The target is a bacterial AraC-type arabinose-binding/dimerisation domain-containing protein.

Target sequence: MVTTYIDTTQCPRRELPGRQGEVAEIVDKNLCGAENVVGMLRWLGEGERFETESLGDRHQLIYFMEGDGVLTLENKKYPVSKGSGIYLGPSETAGIAQAGIAPVMLFHLIVRKEGKNAL

Starting minibinder sequence: GRAVIEFSEPLERALELFLEALRRAKSDEERERIKDAFLRFLERAREKAGGKGVFKDEDIEDELRELLEEFEREIS

Predicted complex (target, then binder):
């Protein structure tokens, strides 16, 4: 059985200032029933880029679904394209820039663990 | 306007099952366990890539299969 996620035409796309592309929030607590999980689609056209925020208690997945880009992580650059993924742990950051011809579409998931104590 | 996004690639299916497991969970403890499983998988994927931060879904097929099996048990 294929589970169909939300119709993205029902999720408002917002252009971010500073040539950071567009974003649509497609997963939140109301959709999946979980607290502290947010999922977004992001689109980067020619010349667009964004930097992740340093999120001290949050974990992030960035998964490239379309297009070509360059990931900057700790001052090193990695080519990324469809099927590329990156995991960022707490306080880790990265820069993502569209490169080449094809616009980037990616899924950006942010997860915060709650109440988790060291054993 | 775009049509519905279907998550059909293996990692996309894992994401779909992760979200479904979260939706079906009945307690905060269960939700945290589901998050932990997914985050452990992401950490293994990063380690498979040599700790450099970028992995390719084609290079983590065994890890993806194990995760999918775990989530299918969570949903059942």
């Amino acid at each position: 059985m294929v589970t169909t996620y939300i119709d993205t035409t029902q999720c408002p796309r917002r252009e971010l200032p500073g040539r950071q592309g567009e974003v649509a929030e497609i997963v939140d607590k109301n959709l999946c029933g979980a607290e502290n999980v947010v999922g977004m689609l992001r689109w980067l056209g020619e010349g667009e880029r964004f930097e992740t925020e340093s999120l001290g208690d949050r974990h992030q997945l960035i998964y490239f679904m379309e297009g070509d880009g360059v990931l900057t992580l700790e001052n090193k650059k990695y080519p990324v394209s469809k099927g590329s993924g990156i995991y960022l742990g707490p306080s880790e950051t990265a820069g993502i820039a569209q490169a080449g011809i094809a616009p980037v579409m990616l899924f950006h998931l942010i997860v915060r663990k709650e109440g988790k104590n060291a054993l | 306007g775009r049509a519905v996004i279907e998550f059909s690639e293996p990692l996309e299916r894992a994401l779909e099952l992760f979200l479904e497991a979260l939706r079906r969970a009945k307690s905060d403890e269960e939700r945290e366990r589901i998050k932990d499983a997914f985050l452990r998988f992401l950490e293994r994927a990063r380690e498979k890539a040599g700790g450099k931060g970028v992995f390719k879904d084609e290079d983590i097929e065994d890890e993806l299969r194990e995760l999918l099996e775990e989530f299918e048990r969570e949903i059942s």

All structures and binding effects described here are computed, not measured.

## Step 1: The strand and first helix

The binder's Ala3 hydrogen-bonds through its backbone to target Thr8, while its Val4 touches target Tyr5, its Ile5 target Thr8 and Leu41, and its Glu16 target Thr3. Is this binder improved by A3F+V4H+I5F+E16I?

It appears so: predicted binding improves, and the variant becomes the template, the design on which further mutations are made. Binder Phe3 pairs backbones with target Ile6 and lies against target Ile26, Leu41 and Met65, while binder Phe5 meets target Met65 and Phe107. The binder's His4 and Ile16 touch target Tyr5 and Thr4, respectively. The phenylalanines probably cover this hydrophobic surface better, though no mutation can be credited alone.

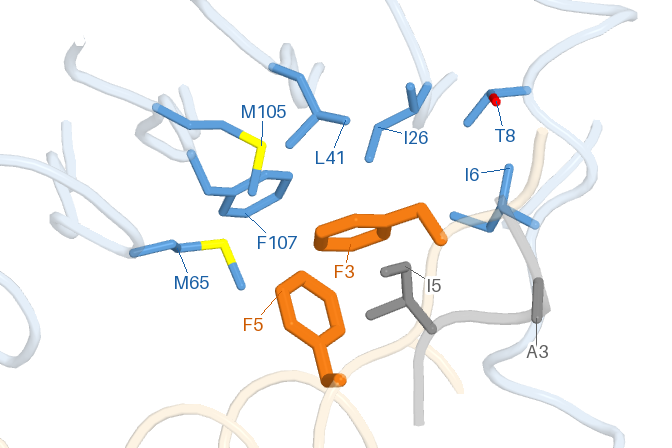
A3F and I5F near target Ile26, Leu41, Met65 and Phe107, with the old binder overlaid on the new pose (old side chains gray, new orange, target blue). Dashes in these pictures mark polar contacts in a single prediction; a bond that most other predictions lack is treated as absent in the text.

## Step 2: The strand, first helix and loop

Binder Phe5 touches target Met65 and Phe107, and binder Leu22 target Cys32, Ala34 and Val37. The binder's loop residues Phe55 and Lys56 run along target Ser84 to Ile86. Would you expect F5S+L22M+F55Y+K56G to loosen the binder's hold?

Yes, the modelled hold loosens, so the template stays. The pose shifts, binder Ser5 and Gly56 find no stable partners, and binder Met22 moves to target Leu31. Binder Tyr55 keeps target Gly85 but loses Ile86. Reduced hydrophobic packing is a likely cause.

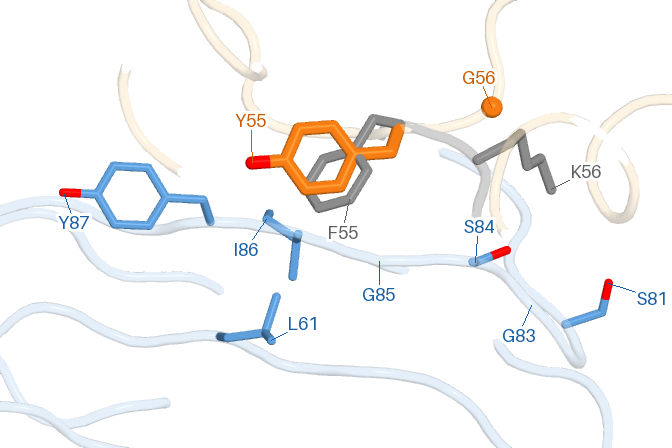
F55Y and K56G beside target Ser84, Gly85 and Ile86.

## Step 3: Around target Tyr63

Binder Leu11 rests on target Leu61 and Tyr63, and binder Asp57, in the third helix, hydrogen-bonds to target Tyr63 and Gly83. How does the L11I+D57E variant bind compared with the template?

It is predicted to bind more tightly and becomes the new template. Binder Ile11 retains target Tyr63, while binder Glu57 keeps both hydrogen bonds and also leans on that tyrosine. Glutamate's extra carbon may fit the ring better, but either mutation could be responsible.

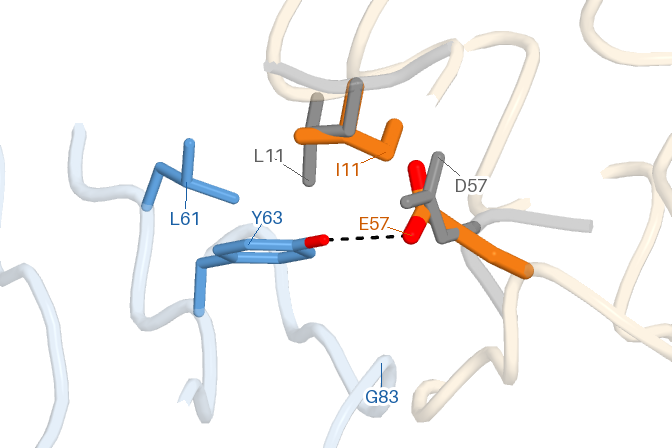
D57E and L11I with target Leu61, Tyr63 and Gly83.

## Step 4: Smaller side chains

Binder Phe3 covers target Ile26, Leu41 and Met65, and binder Arg23 touches target Cys32. The binder's Glu57 bonds to target Tyr63, which its Glu9 only grazes. Does F3I+E9A+R23G+E57A enhance binding?

No, it reduces computed binding. Binder Ile3 trades target Ile26 for Thr8 and Met105. The binder's Ala9 has no lasting contact, and its Gly23 and Ala57 keep only backbone bonds, suggesting that the lost side-chain contacts matter.

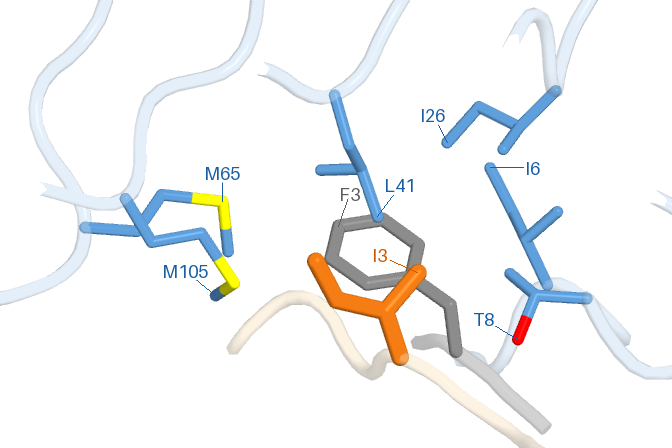
F3I among target Ile26, Leu41, Met65 and Met105.

## Step 5: Moving positive charges

Binder Phe3 pairs with target Ile6, binder Lys35 bonds to the backbone of target Glu35 and Arg112, and binder Lys56 bonds to target Ser81. Binder Leu17 has no regular partner. Is F3R+L17A+K35V+K56Y bad news for binding?

Yes, the prediction is very bad news. In the binder, Arg3 and Val35 only brush the target, Ala17 stays unengaged, and Tyr56 keeps just target Ser84. Arginine probably suits the hydrophobic patch poorly, and valine cannot supply lysine's side-chain hydrogen bonds.

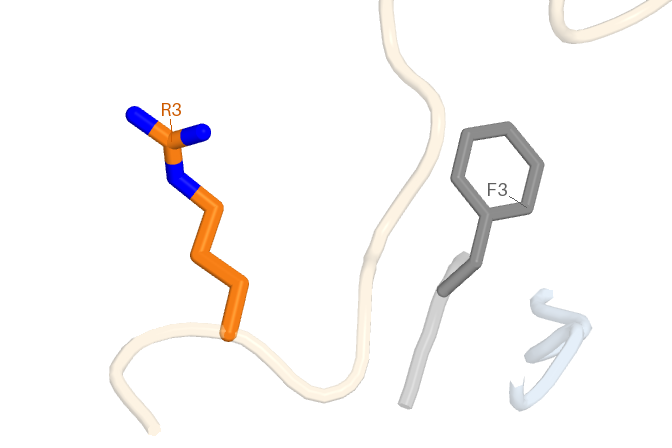
F3R, with the old binder overlaid on the new pose and no target residue near enough to draw.

## Step 6: Moving aromatic rings

The binder's Phe18 and Leu22 share target Val37, its Leu42 touches target Leu61 and Tyr87, and its Phe55 target Gly85 and Ile86. Should I prioritize F18V+L22G+L42Y+F55Y when choosing binders to make?

No, deprioritize it; predicted binding falls sharply. The pose shifts, and binder Val18 and Gly22 all but leave the target. Binder Tyr42 gains a bond to target Gln60 and binder Tyr55 reaches target Tyr87, apparently too little to offset the first helix's lost packing.

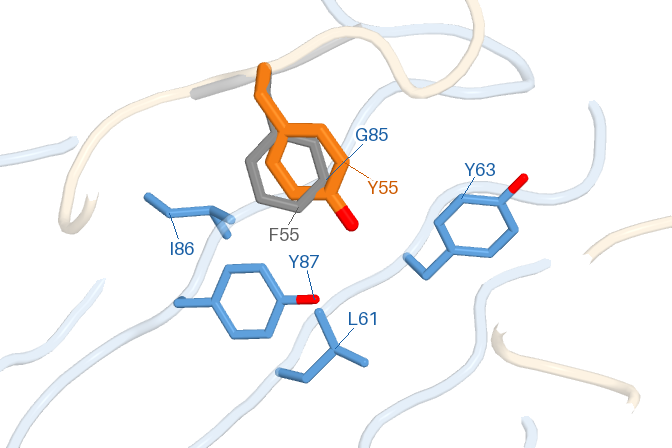
F55Y beside target Gly85, Ile86 and Tyr87.

## Step 7: The strand, second helix and loop

Binder His4 touches target Tyr5, and binder Arg46 bonds to target Tyr87's backbone and forms a salt bridge with target Glu92. Binder Val54 meets target Leu71 and Tyr78, and binder Phe55 target Gly85 and Ile86. Is the binder improved by H4E+R46M+V54I+F55L?

It appears not; modelled binding worsens greatly. Binder Glu4 and Ile54 keep their partners, but binder Met46 loses both polar links and binder Leu55 loses target Ile86. These losses plausibly contribute.

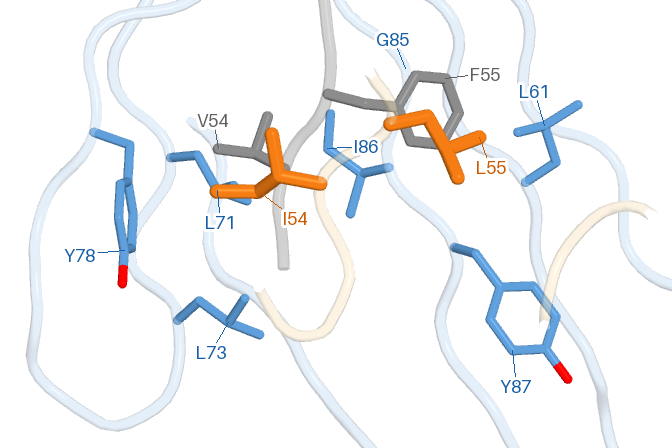
F55L and V54I near target Leu71, Tyr78, Gly85 and Ile86.

## Step 8: Rearranging charges

Binder Glu6 has no stable contact. The binder's Leu19 touches target Val27, its Glu43 hydrogen-bonds to target Tyr87, and its Val54 meets target Leu71 and Tyr78. Would you expect E6I+L19K+E43R+V54I to loosen the hold?

Yes, it is predicted to loosen considerably. Binder Ile6, Lys19 and Ile54 gain target Tyr5, Ile26 and Leu73, respectively, but binder Arg43 and Gly1 lose hydrogen bonds. Placing a charge against target Val27 may also be costly.

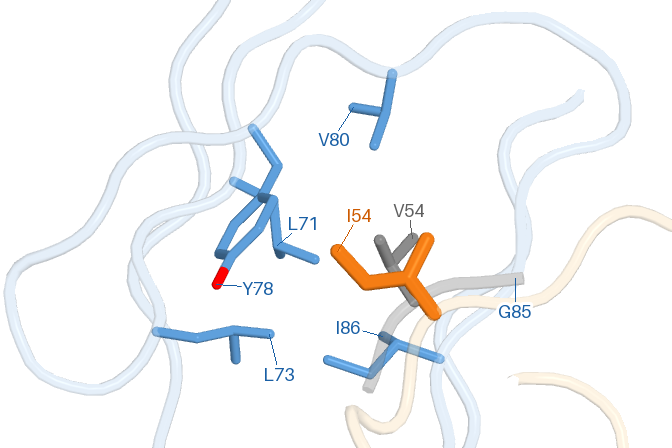
V54I with target Leu71, Leu73 and Tyr78.

## Step 9: Uncharged polar side chains

Binder Phe5 lies on target Met65 and Phe107, binder Glu12 bonds to target Tyr63, and binder Val54 and Phe55 cover target Leu71, Tyr78, Gly85 and Ile86. How does F5T+E12Y+V54T+F55N compare with the template?

It is expected to bind far more weakly. No reliable pose emerges, so its contacts cannot be described. Making three hydrophobic residues polar may remove too much anchoring.

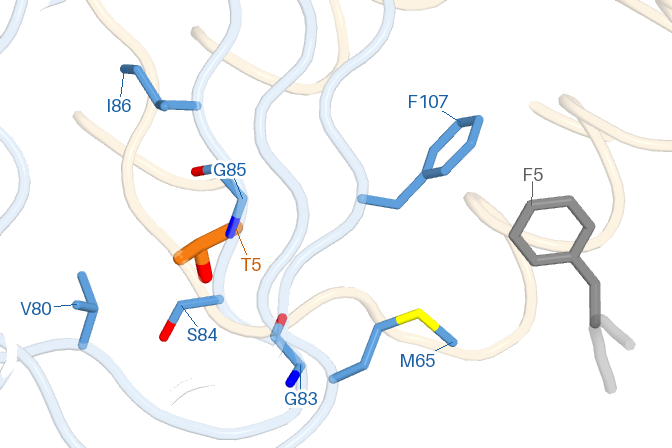
F5T near target Met65 and Phe107, with the variant overlaid on the template's pose.

## Step 10: Along two helices

Binder Ile16 touches target Thr4, binder Phe18 target Val37, Leu109 and Val111, and binder Leu22 target Cys32, Ala34 and Val37. Binder Glu43 bonds to target Tyr87. Does I16M+F18L+L22Y+E43Y enhance binding?

No, it greatly reduces predicted binding. Binder Met16 adds target Ile6 and Phe107, and binder Tyr43 switches to target Leu119. However, binder Leu18 merely skims target Leu109 and binder Tyr22 keeps only target Val37, suggesting that the original pair fits better.

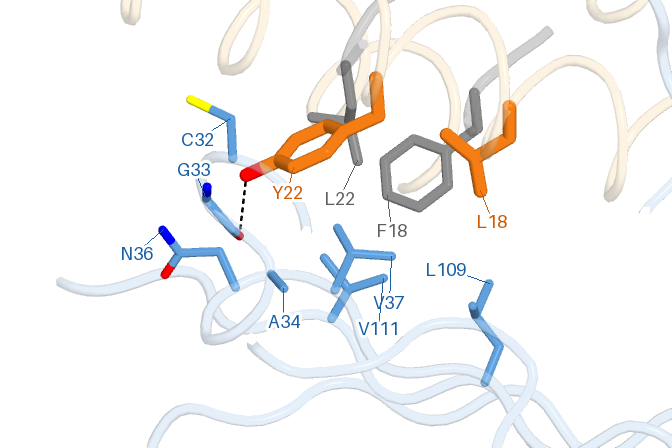
L22Y and F18L near target Cys32, Val37, Leu109 and Val111.

## Step 11: Nonpolar and charged helix positions

The binder's Leu15 touches target Leu61 and Phe107, its Ile16 target Thr4, its Glu32 target Lys113 and Glu114, and its Arg46 target Tyr87 and Glu92. Is L15Y+I16L+E32V+R46H bad news?

Yes, computed binding drops steeply. Binder Tyr15 exchanges target Leu61 for Ile26 and Leu109, and binder Leu16 moves to target Ile6. Binder Val32 disengages, and binder His46 only rests on target Tyr87. As in step 7, losing arginine's polar links may contribute.

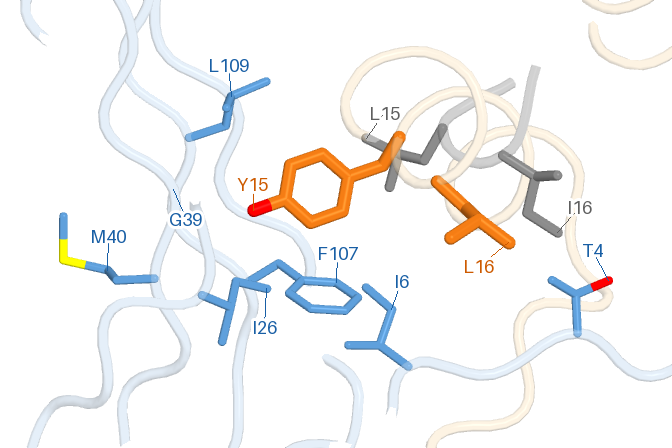
L15Y and I16L among target Thr4, Ile6, Ile26 and Phe107.

## Step 12: Acidic residues of the second helix

Binder Asp36 forms a salt bridge with target Lys113, and binder Glu43 hydrogen-bonds to target Tyr87. Should I prioritize D36E+E43R?

No, predicted binding falls. Binder Glu36 preserves the bridge, while binder Arg43 touches the tyrosine without bonding to it, as in step 8. That loss may matter, though the distant binder Gly1 also loses bonds.

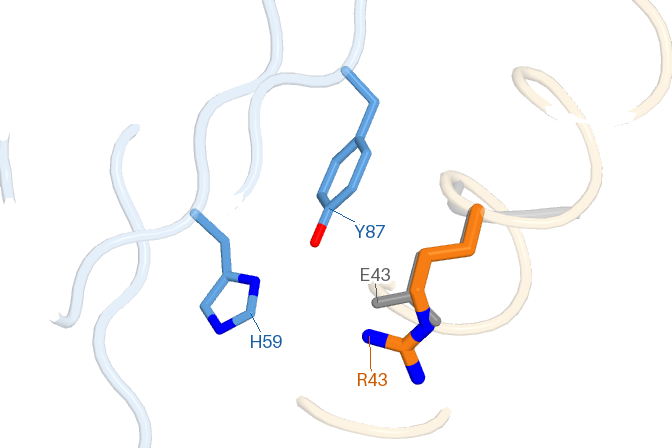
E43R beside target His59 and Tyr87.

## Step 13: Aromatics in the helices

Binder Leu15 sits on target Leu61 and Phe107, while binder Lys35 bonds to the backbone of target Glu35 and Arg112. Is the binder improved by L15W+K35Y?

It appears not; computed binding worsens. Binder Trp15 meets target Tyr63 and Phe107, and binder Tyr35 bonds to target Asn36 instead. Binder Phe3 loses target Ile26 and Met65, so the added bulk may disturb the strand's fit.

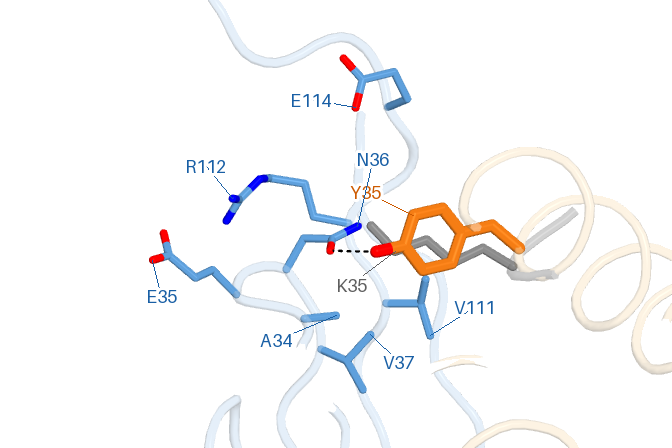
K35Y near target Glu35, Asn36 and Arg112.

## Step 14: The strand and second helix

Binder Arg2 contacts target Tyr5 and Thr8, and binder Phe38 lies against target Leu109. Would you expect R2H+F38P to loosen the hold?

Yes, the modelled hold is much looser. Binder His2 turns to target Asp7, and binder Pro38 scarcely reaches target Val111. Proline lacks the backbone hydrogen a helix needs, so it probably distorts the helix besides removing aromatic packing.

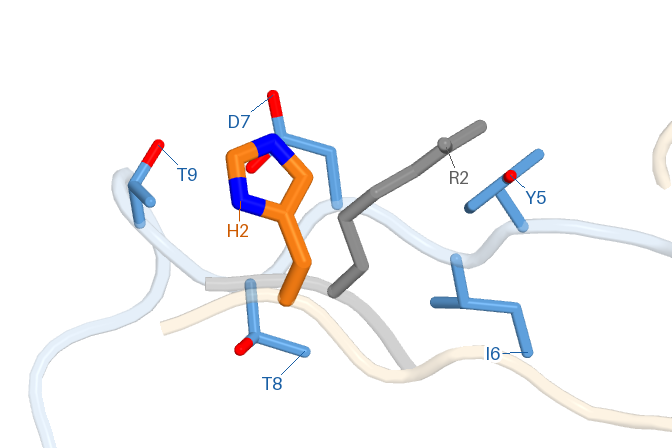
R2H alongside target Tyr5, Asp7 and Thr8.

## Step 15: Leucines of the second helix

Binder Leu39 touches target His59, Val111 and Lys113, and binder Leu42 target Leu61 and Tyr87. How does L39D+L42I bind compared with the template?

It is predicted to bind much more weakly. Binder Ile42 keeps both partners, whereas binder Asp39 gives up its packing for a hydrogen bond to target Tyr87. Putting a short, charged group in leucine's place seems the likelier cause.

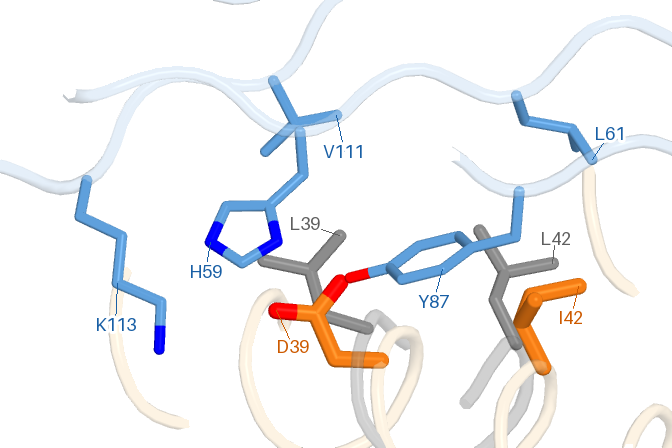
L39D and L42I with target His59, Leu61, Tyr87 and Val111.

## Step 16: The strand and loop

Binder Phe3 covers target Ile26, Leu41 and Met65, and binder Lys56 contacts target Ser81, Gly83 and Ser84. Does F3K+K56G enhance binding?

No, it reduces predicted binding. Both new residues make only glancing contact, and the backbone pairing with target Ile6 disappears. As with arginine, a charge seems ill suited to binder position 3.

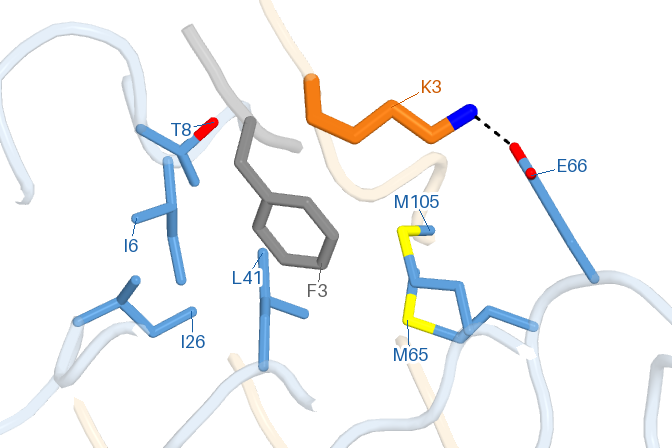
F3K near target Ile6, Thr8 and Met105.

## What does this target want from a binder?

The best design by prediction is the template from step 3, carrying A3F+V4H+I5F+L11I+E16I+D57E.

Its sequence: GRFHFEFSEPIERALILFLEALRRAKSDEERERIKDAFLRFLERAREKAGGKGVFKEEDIEDELRELLEEFEREIS

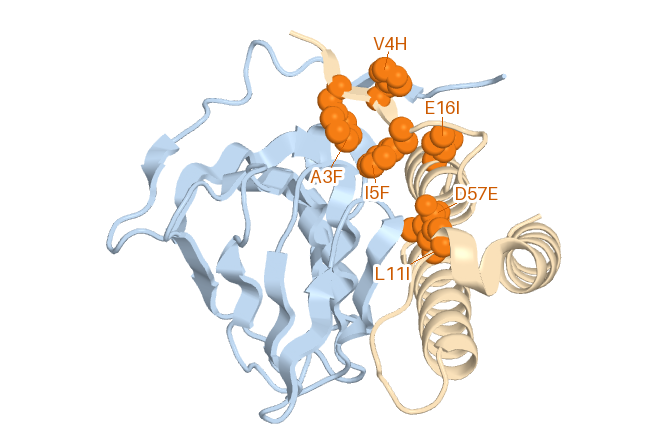
The whole complex, with the target pale blue, the binder pale orange and side chains that differ from the start as orange spheres.

Because mutations always come in groups here, individual preferences are inferences. The predictions favor a binder strand that pairs with the target's backbone and sets Phe3 and Phe5 on the hydrophobic surface around target Met65. They also favor nonpolar packing from the binder's helical Ile11, Leu15, Phe18, Leu19, Leu22, Phe38, Leu39 and Leu42, and from Val54 and Phe55 in its loop.

Around this core, the favored polar links join binder Glu12 and Glu57 to target Tyr63, binder Lys35 to the target's backbone, binder Glu43 to target Tyr87, and binder Arg46 to target Tyr87 and Glu92.

The predictions argue against charges at binder positions 3, 19 and 39, small residues at 5, 18 and 22, bulky rings at 15, proline within the second helix, and replacing Phe55 or Arg46. New contacts often fail to make up for established packing and hydrogen bonds that are lost.